A patch of exposed nonpolar side chains interrupted by acidic loops sets a binder a double problem: covering the greasy surface without stranding polar groups away from water. The site on this glutaredoxin domain-containing protein was such a patch, and the binder was an antibody Fv. All structures here were computed, and each swap's effect was inferred from the predicted interface rather than measured.

Target sequence: MTEITSITDWKKNIMDSNFLLLITKESCEDCREVERYLENHDYRIDEYDIKKINLDNLESKKLIESMEWIKIEVDYVPFWSLIIDSIRVKSIKGNIELVKEIL

Starting Fv: VH: QVQLVQSGAEVKKPGSSVKVSCKASGGTSNRYVMHWVRQAPGQGLEWMGGIIPKYGKADYNQRFKGRVTITADESTSTAYMELSSLRSEDTAVYYCARRILGGRNSRVLRYWGQGTLVTVSS VL: DIVMTQTPLSLSVTPGQPASISCRSSQSLVLGKRPTALHWYLQKPGQSPQLLIYFVSNRASGVPDRFSGSGSGTDFTLKISRVEAEDVGVYYCMQQLQFLATFGQGTKLEIK

Backbone model:
Amino acid sequence: MTEITSITDWKKNIMDSNFLLLITKESCEDCREVERYLENHDYRIDEYDIKKINLDNLESKKLIESMEWIKIEVDYVPFWSLIIDSIRVKSIKGNIELVKEIL
Amino acid sequence: QVQLVQSGAEVKKPGSSVKVSCKASGGTSNRYVMHWVRQAPGQGLEWMGGIIPKYGKADYNQRFKGRVTITADESTSTAYMELSSLRSEDTAVYYCARRILGGRNSRVLRYWGQGTLVTVSS
Amino acid sequence: DIVMTQTPLSLSVTPGQPASISCRSSQSLVLGKRPTALHWYLQKPGQSPQLLIYFVSNRASGVPDRFSGSGSGTDFTLKISRVEAEDVGVYYCMQQLQFLATFGQGTKLEIK
């Protein structure tokens, strides 16, 4: 599963592809369950690859700080956003079963 | 083929608002983007914004931010552009233009409406 | 925003002669291996814009082969090998590297 850790990588990924963004933390049990599920499904759901931001990854600090919407919207992990045509079109909080609601 | 039919010409007073519609016929996919482009008399084309109707998500040219609202009704295959606080400088022909969502060849405006003249005069 | 600059802004051509229109972007339009989202539109008098060339060099359906597009990076060209009376109108280049699109100023083509 691709982890996005820099502003440069973020810009490249949103321009190159439509994907599901997964936001996680290290201490999140539900996040580990989701990542195990994704490992057995080629890190894809429907037509979308999954790409991750780990809020506890120190390499990603500048990226996370640049994303004002994370502070406002991400009060629960796992957190999902559908990225279409370079924009975040929908988001949902929770486990893998809920993701279908935003596809 | 997709055909885009826009609402008729309007005459408006400064300070009011206008809402232009754009109805699509043909094409059965809900995976499209509708864009809005305007052209003042004797001037070039100016992109205003667009919407992805499947997700109800719009984005705008910063020049119009705060005055333009773009919406869509998927059940009627109709997109809307509303421009508020009208000024004489907003006198223009307003076009809708459509492209497919995603895919390799997605970022090209293939289908255009006939245009809607909006005249703003006191 | 990516600024698109067209030259010339006006062109007067004798029928049967070639025409060439330049379009320059303020930054590269290259995005990995994706097709370059640089397109050309023709707006004939009293009409809506119509797609002429897409992704730099591909002719839209029904467009005569006397129209060709070329270029890369920041520099793009539309050529008409033999201008005909029906070619009058305003030619626009347009980029859509991102969701935001921007147009050149337009090049008005007239017949002498």

Residues were numbered sequentially along each chain. At the start, heavy-chain Tyr55, Lys57 and Leu101 together covered the target's strand residues Leu82, Ile84, Ile87 and Val89, while heavy-chain Arg99 and Arg107 paired with target Asp85 in a loop. Light-chain Leu31, Arg34 and Gln98 lay against a target helix at Met15 and Asp16. Each variant was compared with the template, meaning the best design up to that point.

In the model, light-chain Gln98→Gly made the binder stickier toward the target. Glutamine had rested on target Met15, whereas glycine only grazed Met15, Asp85 and Ser86. New hydrogen bonds joined heavy-chain Arg107 to the target's Met15 backbone, and the light-chain Phe99 backbone to target Ser86. Removing the polar side chain may have let these neighbours settle. This variant became the template.

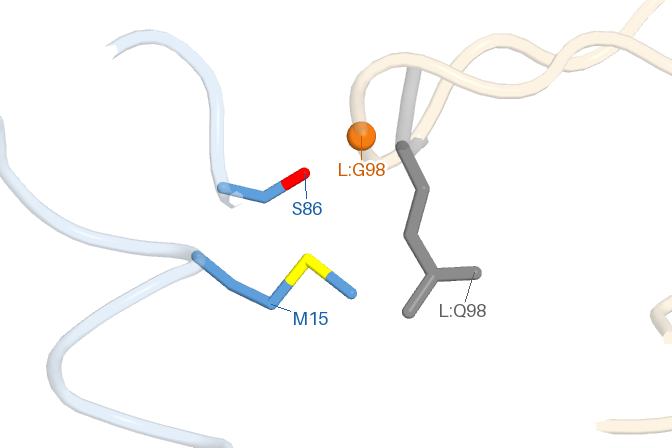
Light-chain Gln98→Gly beside target Met15 and Ser86, with the old side chain gray, the new residue orange and the target's residues blue. In every panel, a dashed line is a polar contact in that particular model; the text goes by what most predictions agree on, which may be fewer bonds.

The light-chain Gly98→Leu variant honestly looked like a wash in the prediction. Leucine reached target Ile14, Met15 and Ser86, and light-chain Leu31 and Leu97 gained contacts on the target helix. A nonpolar side chain apparently fitted, but the extra packing brought no advantage, so glycine stayed.

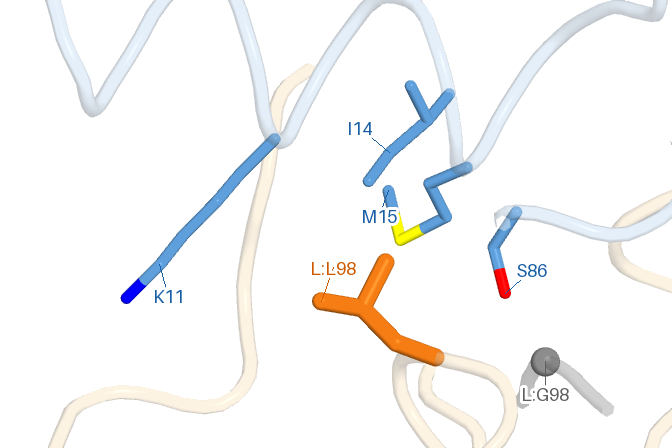
Light-chain Gly98→Leu with target Lys11, Ile14, Met15 and Ser86.

The light-chain Gly98→Lys variant was one to drop, predicted to bind worse. Lysine found no steady partner, and heavy-chain Arg107 lost its bonds to target Met15 and Asp85. An unpaired positive charge may have disturbed that arginine.

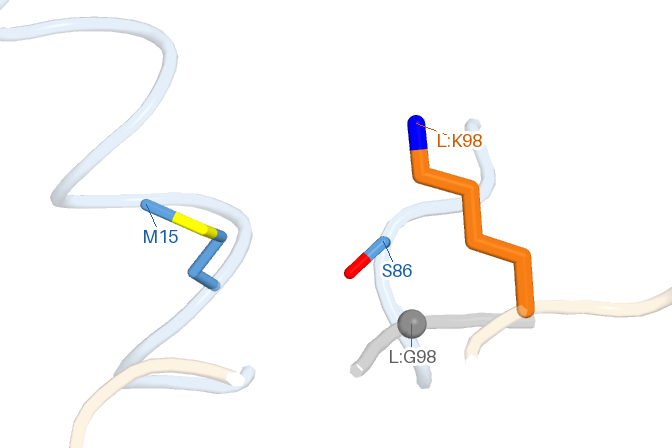
Light-chain Gly98→Lys with target Met15 and Ser86.

The heavy-chain Arg99→His variant looked like a worse binder than the template, as modelled. Arginine had formed a salt bridge with target Asp85, while histidine made no lasting contact. Shorter and mostly neutral, it probably could neither reach nor balance the carboxylate.

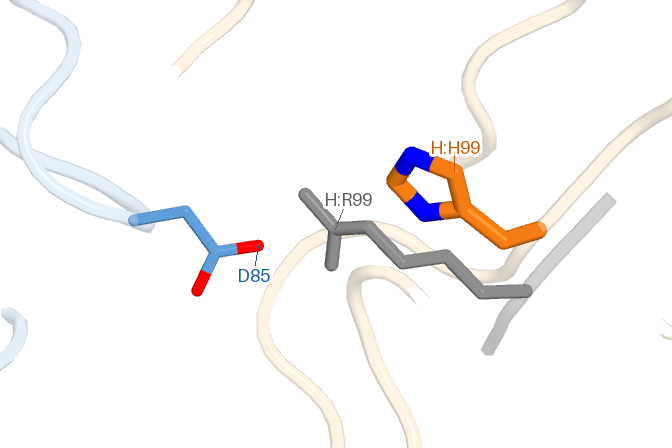
Heavy-chain Arg99→His with target Asp85.

With heavy-chain Tyr55→Ile built in, the Fv was predicted to be a far looser partner. Tyrosine had spread across target Leu82, Ile84, Val89 and Lys90. The variant could not be placed reliably on the target, so its contacts were unknown. A short, branched side chain plausibly could not replace a broad ring on these strands.

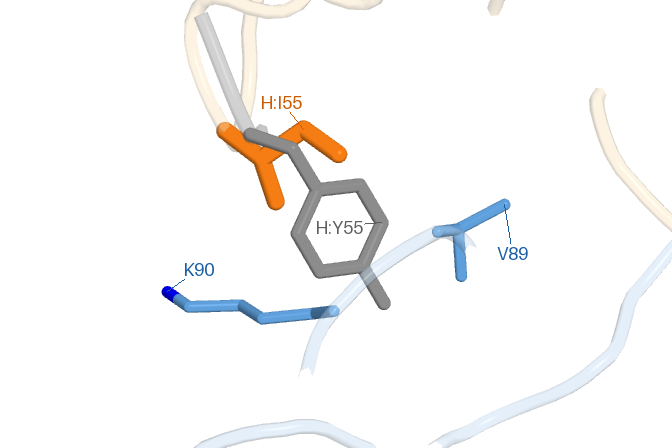
Heavy-chain Tyr55→Ile near target Val89 and Lys90, with the old binder laid onto the new pose.

Light-chain Phe99→Leu left predicted binding neither more nor less potent. Leucine kept the contact with target Ile87, but this position's backbone hydrogen bonds to target Asp85 and Ser86 disappeared. New bonds from heavy-chain Gly102 and Ser106 to that aspartate may have compensated. The template kept phenylalanine.

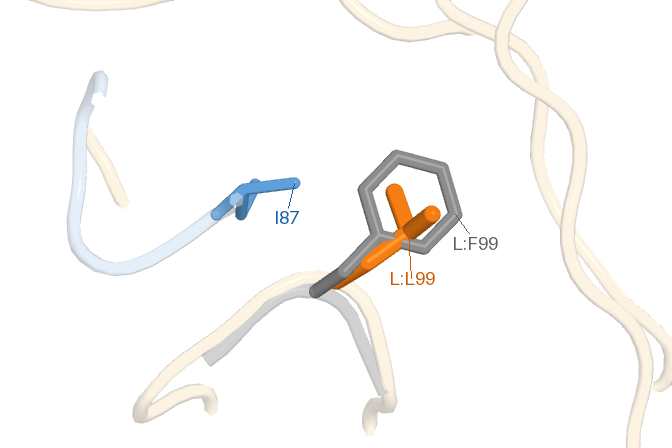
Light-chain Phe99→Leu near target Ile87, with the old binder laid onto the new pose.

Heavy-chain Lys57→Trp made the modelled binder no more or less sticky. Lysine had leaned on target Val89, and tryptophan leaned on Ile87 instead. Heavy-chain Arg31, Lys54 and Gly102 gained hydrogen bonds while heavy-chain Arg107 lost its bonds to target Met15 and Asp85, seemingly an even trade. The swap was set aside.

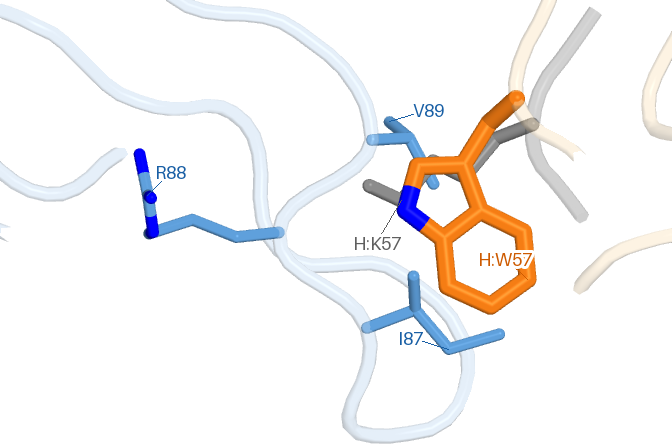
Heavy-chain Lys57→Trp with target Ile87, Arg88 and Val89.

The light-chain Phe99→Asn variant frankly came out as a computed draw and was not kept. Like leucine, asparagine touched target Ile87 and gave up the bonds to target Asp85 and Ser86. On this template, the position seemed to need neither a ring nor a nonpolar side chain.

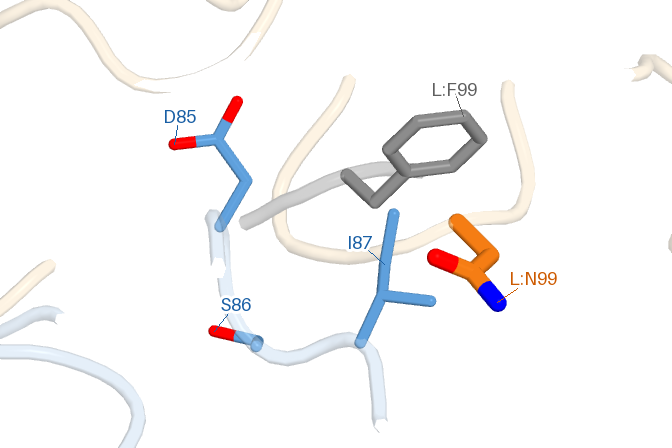
Light-chain Phe99→Asn with target Asp85, Ser86 and Ile87.

The heavy-chain Ile100→Pro variant was a keeper, predicted to bind better, and became the template. Neither residue made steady contact with the target, and the only gain was light-chain Leu31 meeting target Lys12. Proline restricts the backbone and may have steadied CDR-H3, but the contacts did not clearly explain the result.

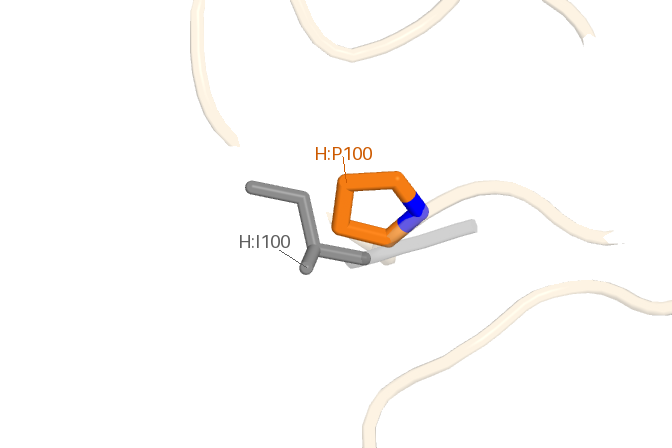
Heavy-chain Ile100→Pro, with no target residue close enough to be drawn.

The light-chain Phe99→Ala variant looked like neither a better nor a worse binder than the template in the prediction. Alanine still touched target Ile87 but let go of Asp85 and Ser86. Gains elsewhere, including a salt bridge from heavy-chain Arg31 to target Glu47, may have offset this. Phenylalanine stayed.

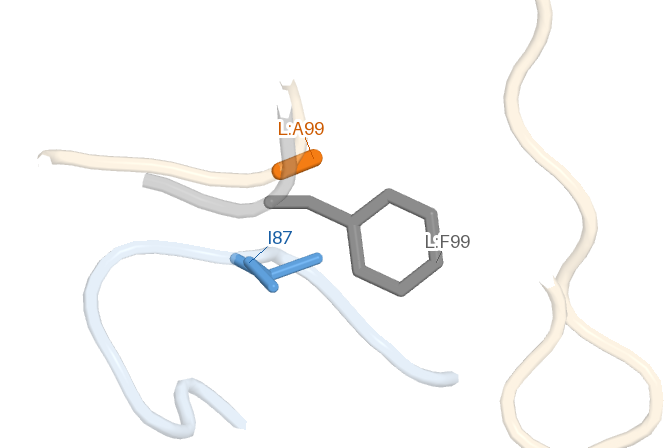
Light-chain Phe99→Ala near target Ile87, with the old binder laid onto the new pose.

Once heavy-chain Arg107→Val was introduced, the modelled target found the Fv a far looser partner. Arginine had linked two parts of the site, hydrogen-bonding to the target's Met15 backbone and forming a salt bridge with its Asp85. Valine held neither, presumably for want of reach, charge and side-chain donors.

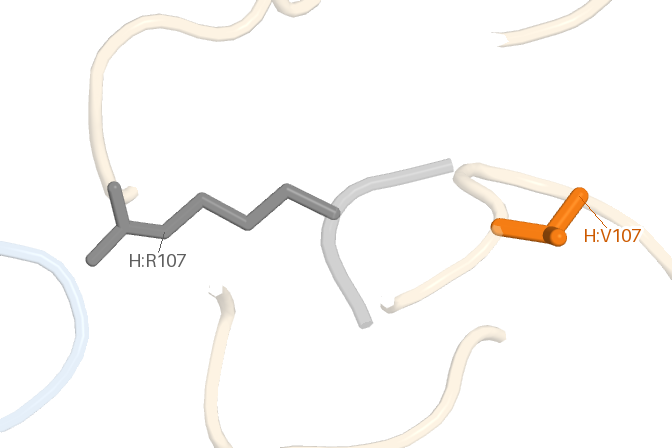
Heavy-chain Arg107→Val, with the old binder laid onto the new pose and no target residue close enough to be drawn.

Light-chain Lys33→Arg rendered the Fv about equally potent in computed binding. Neither side chain engaged the target consistently, and the charge was unchanged, which fitted the flat result. Lysine was retained.

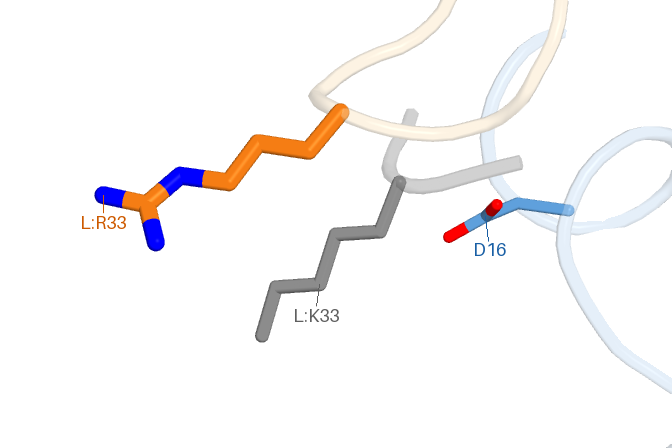
Light-chain Lys33→Arg with target Asp16.

As modelled, light-chain Gly98→His made the binder less sticky. Glycine had brushed target Met15 and Ser86, whereas histidine brushed only Ser86, and the Fv shifted. Heavy-chain Ile52, Tyr55 and Lys57 lost their respective contacts with target Ile87, Ile84 and Val89. Taken with glutamine and lysine, this suggested that polar bulk was unwelcome here, since leucine's size alone had been tolerated.

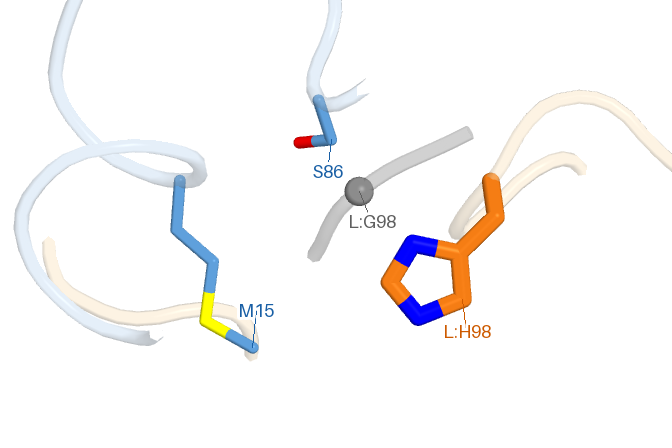
Light-chain Gly98→His with target Met15 and Ser86.

The light-chain Gly32→Ser variant honestly looked like an improvement in predicted binding and became the template. Glycine had made no steady contact, but serine's backbone hydrogen-bonded to target Asp16. Light-chain Lys33 also settled against that aspartate, although it came near the like charge of target Lys51. Because the new bond used the backbone, serine may have helped by shaping CDR-L1.

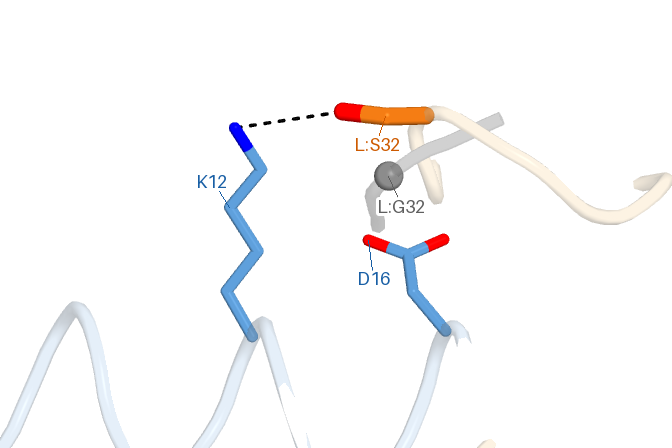
Light-chain Gly32→Ser with target Lys12 and Asp16.

Light-chain Phe99→Ala, repeated on this template, was one to drop, with weaker predicted binding. Alanine again kept target Ile87 and lost the backbone bond to target Ser86. This time light-chain Leu31 also left target Asp16, so the ring may have been supporting the altered CDR-L1, though the contacts did not settle why a previously neutral swap now hurt.

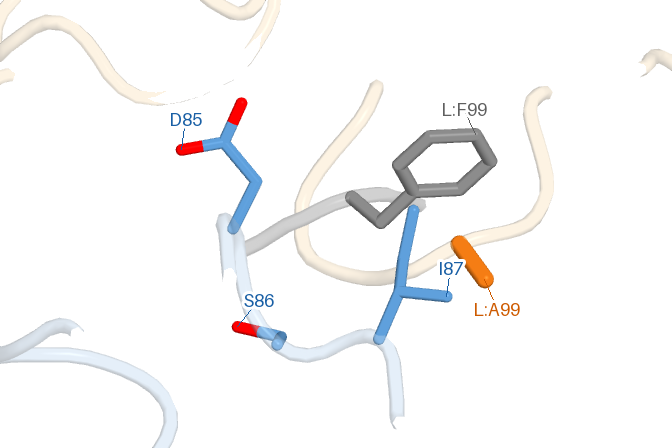
Light-chain Phe99→Ala with target Asp85, Ser86 and Ile87.

The heavy-chain Tyr55→Trp variant looked level with the template in modelled binding and was not adopted. Tryptophan still covered target Leu82, Ile84 and Val89, exchanging the contact with target Lys90 for a hydrogen bond to the target's Ile102 backbone. Set beside isoleucine, this suggested that a broad aromatic face was what mattered.

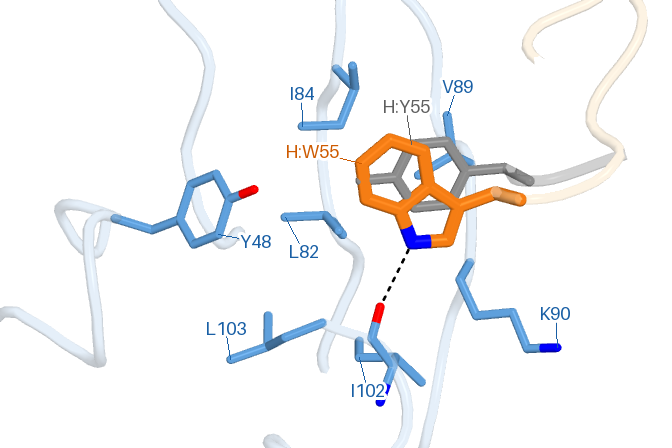
Heavy-chain Tyr55→Trp among target residues including Leu82, Ile84, Val89, Lys90 and Ile102.

The best design carried light-chain Gln98→Gly, heavy-chain Ile100→Pro and light-chain Gly32→Ser. It was predicted to bind far better than the start, with a confidently modelled interface.

Final Fv: VH: QVQLVQSGAEVKKPGSSVKVSCKASGGTSNRYVMHWVRQAPGQGLEWMGGIIPKYGKADYNQRFKGRVTITADESTSTAYMELSSLRSEDTAVYYCARRPLGGRNSRVLRYWGQGTLVTVSS VL: DIVMTQTPLSLSVTPGQPASISCRSSQSLVLSKRPTALHWYLQKPGQSPQLLIYFVSNRASGVPDRFSGSGSGTDFTLKISRVEAEDVGVYYCMQQLGFLATFGQGTKLEIK

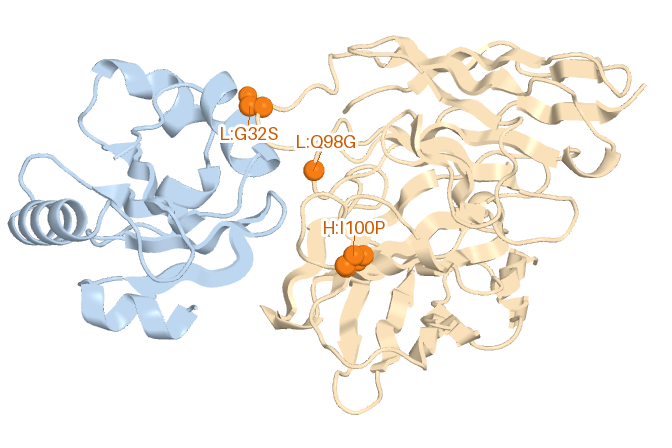
The whole final complex, with the target pale blue, the binder pale orange and the side chains that differ from the start as orange spheres.

Overall, the predictions favored an aromatic ring at heavy-chain position 55, lying across target Leu82, Ile84 and Val89, and arginines at heavy-chain positions 99 and 107 to pair with target Asp85, the latter also reaching the target's Met15 backbone. Around these anchors they favored proline at heavy-chain position 100 and serine at light-chain position 32, probably for loop shape, with CDR-L1 hydrogen-bonded to target Asp16. Light-chain position 98, beside target Met15, suited glycine or leucine. Phenylalanine was the safest choice at light-chain position 99, over target Ile87, because tolerance for alanine depended on the template. The predictions argued against losing the heavy-chain ring, shortening and neutralizing either arginine, or placing a sizeable polar or positively charged side chain at light-chain position 98.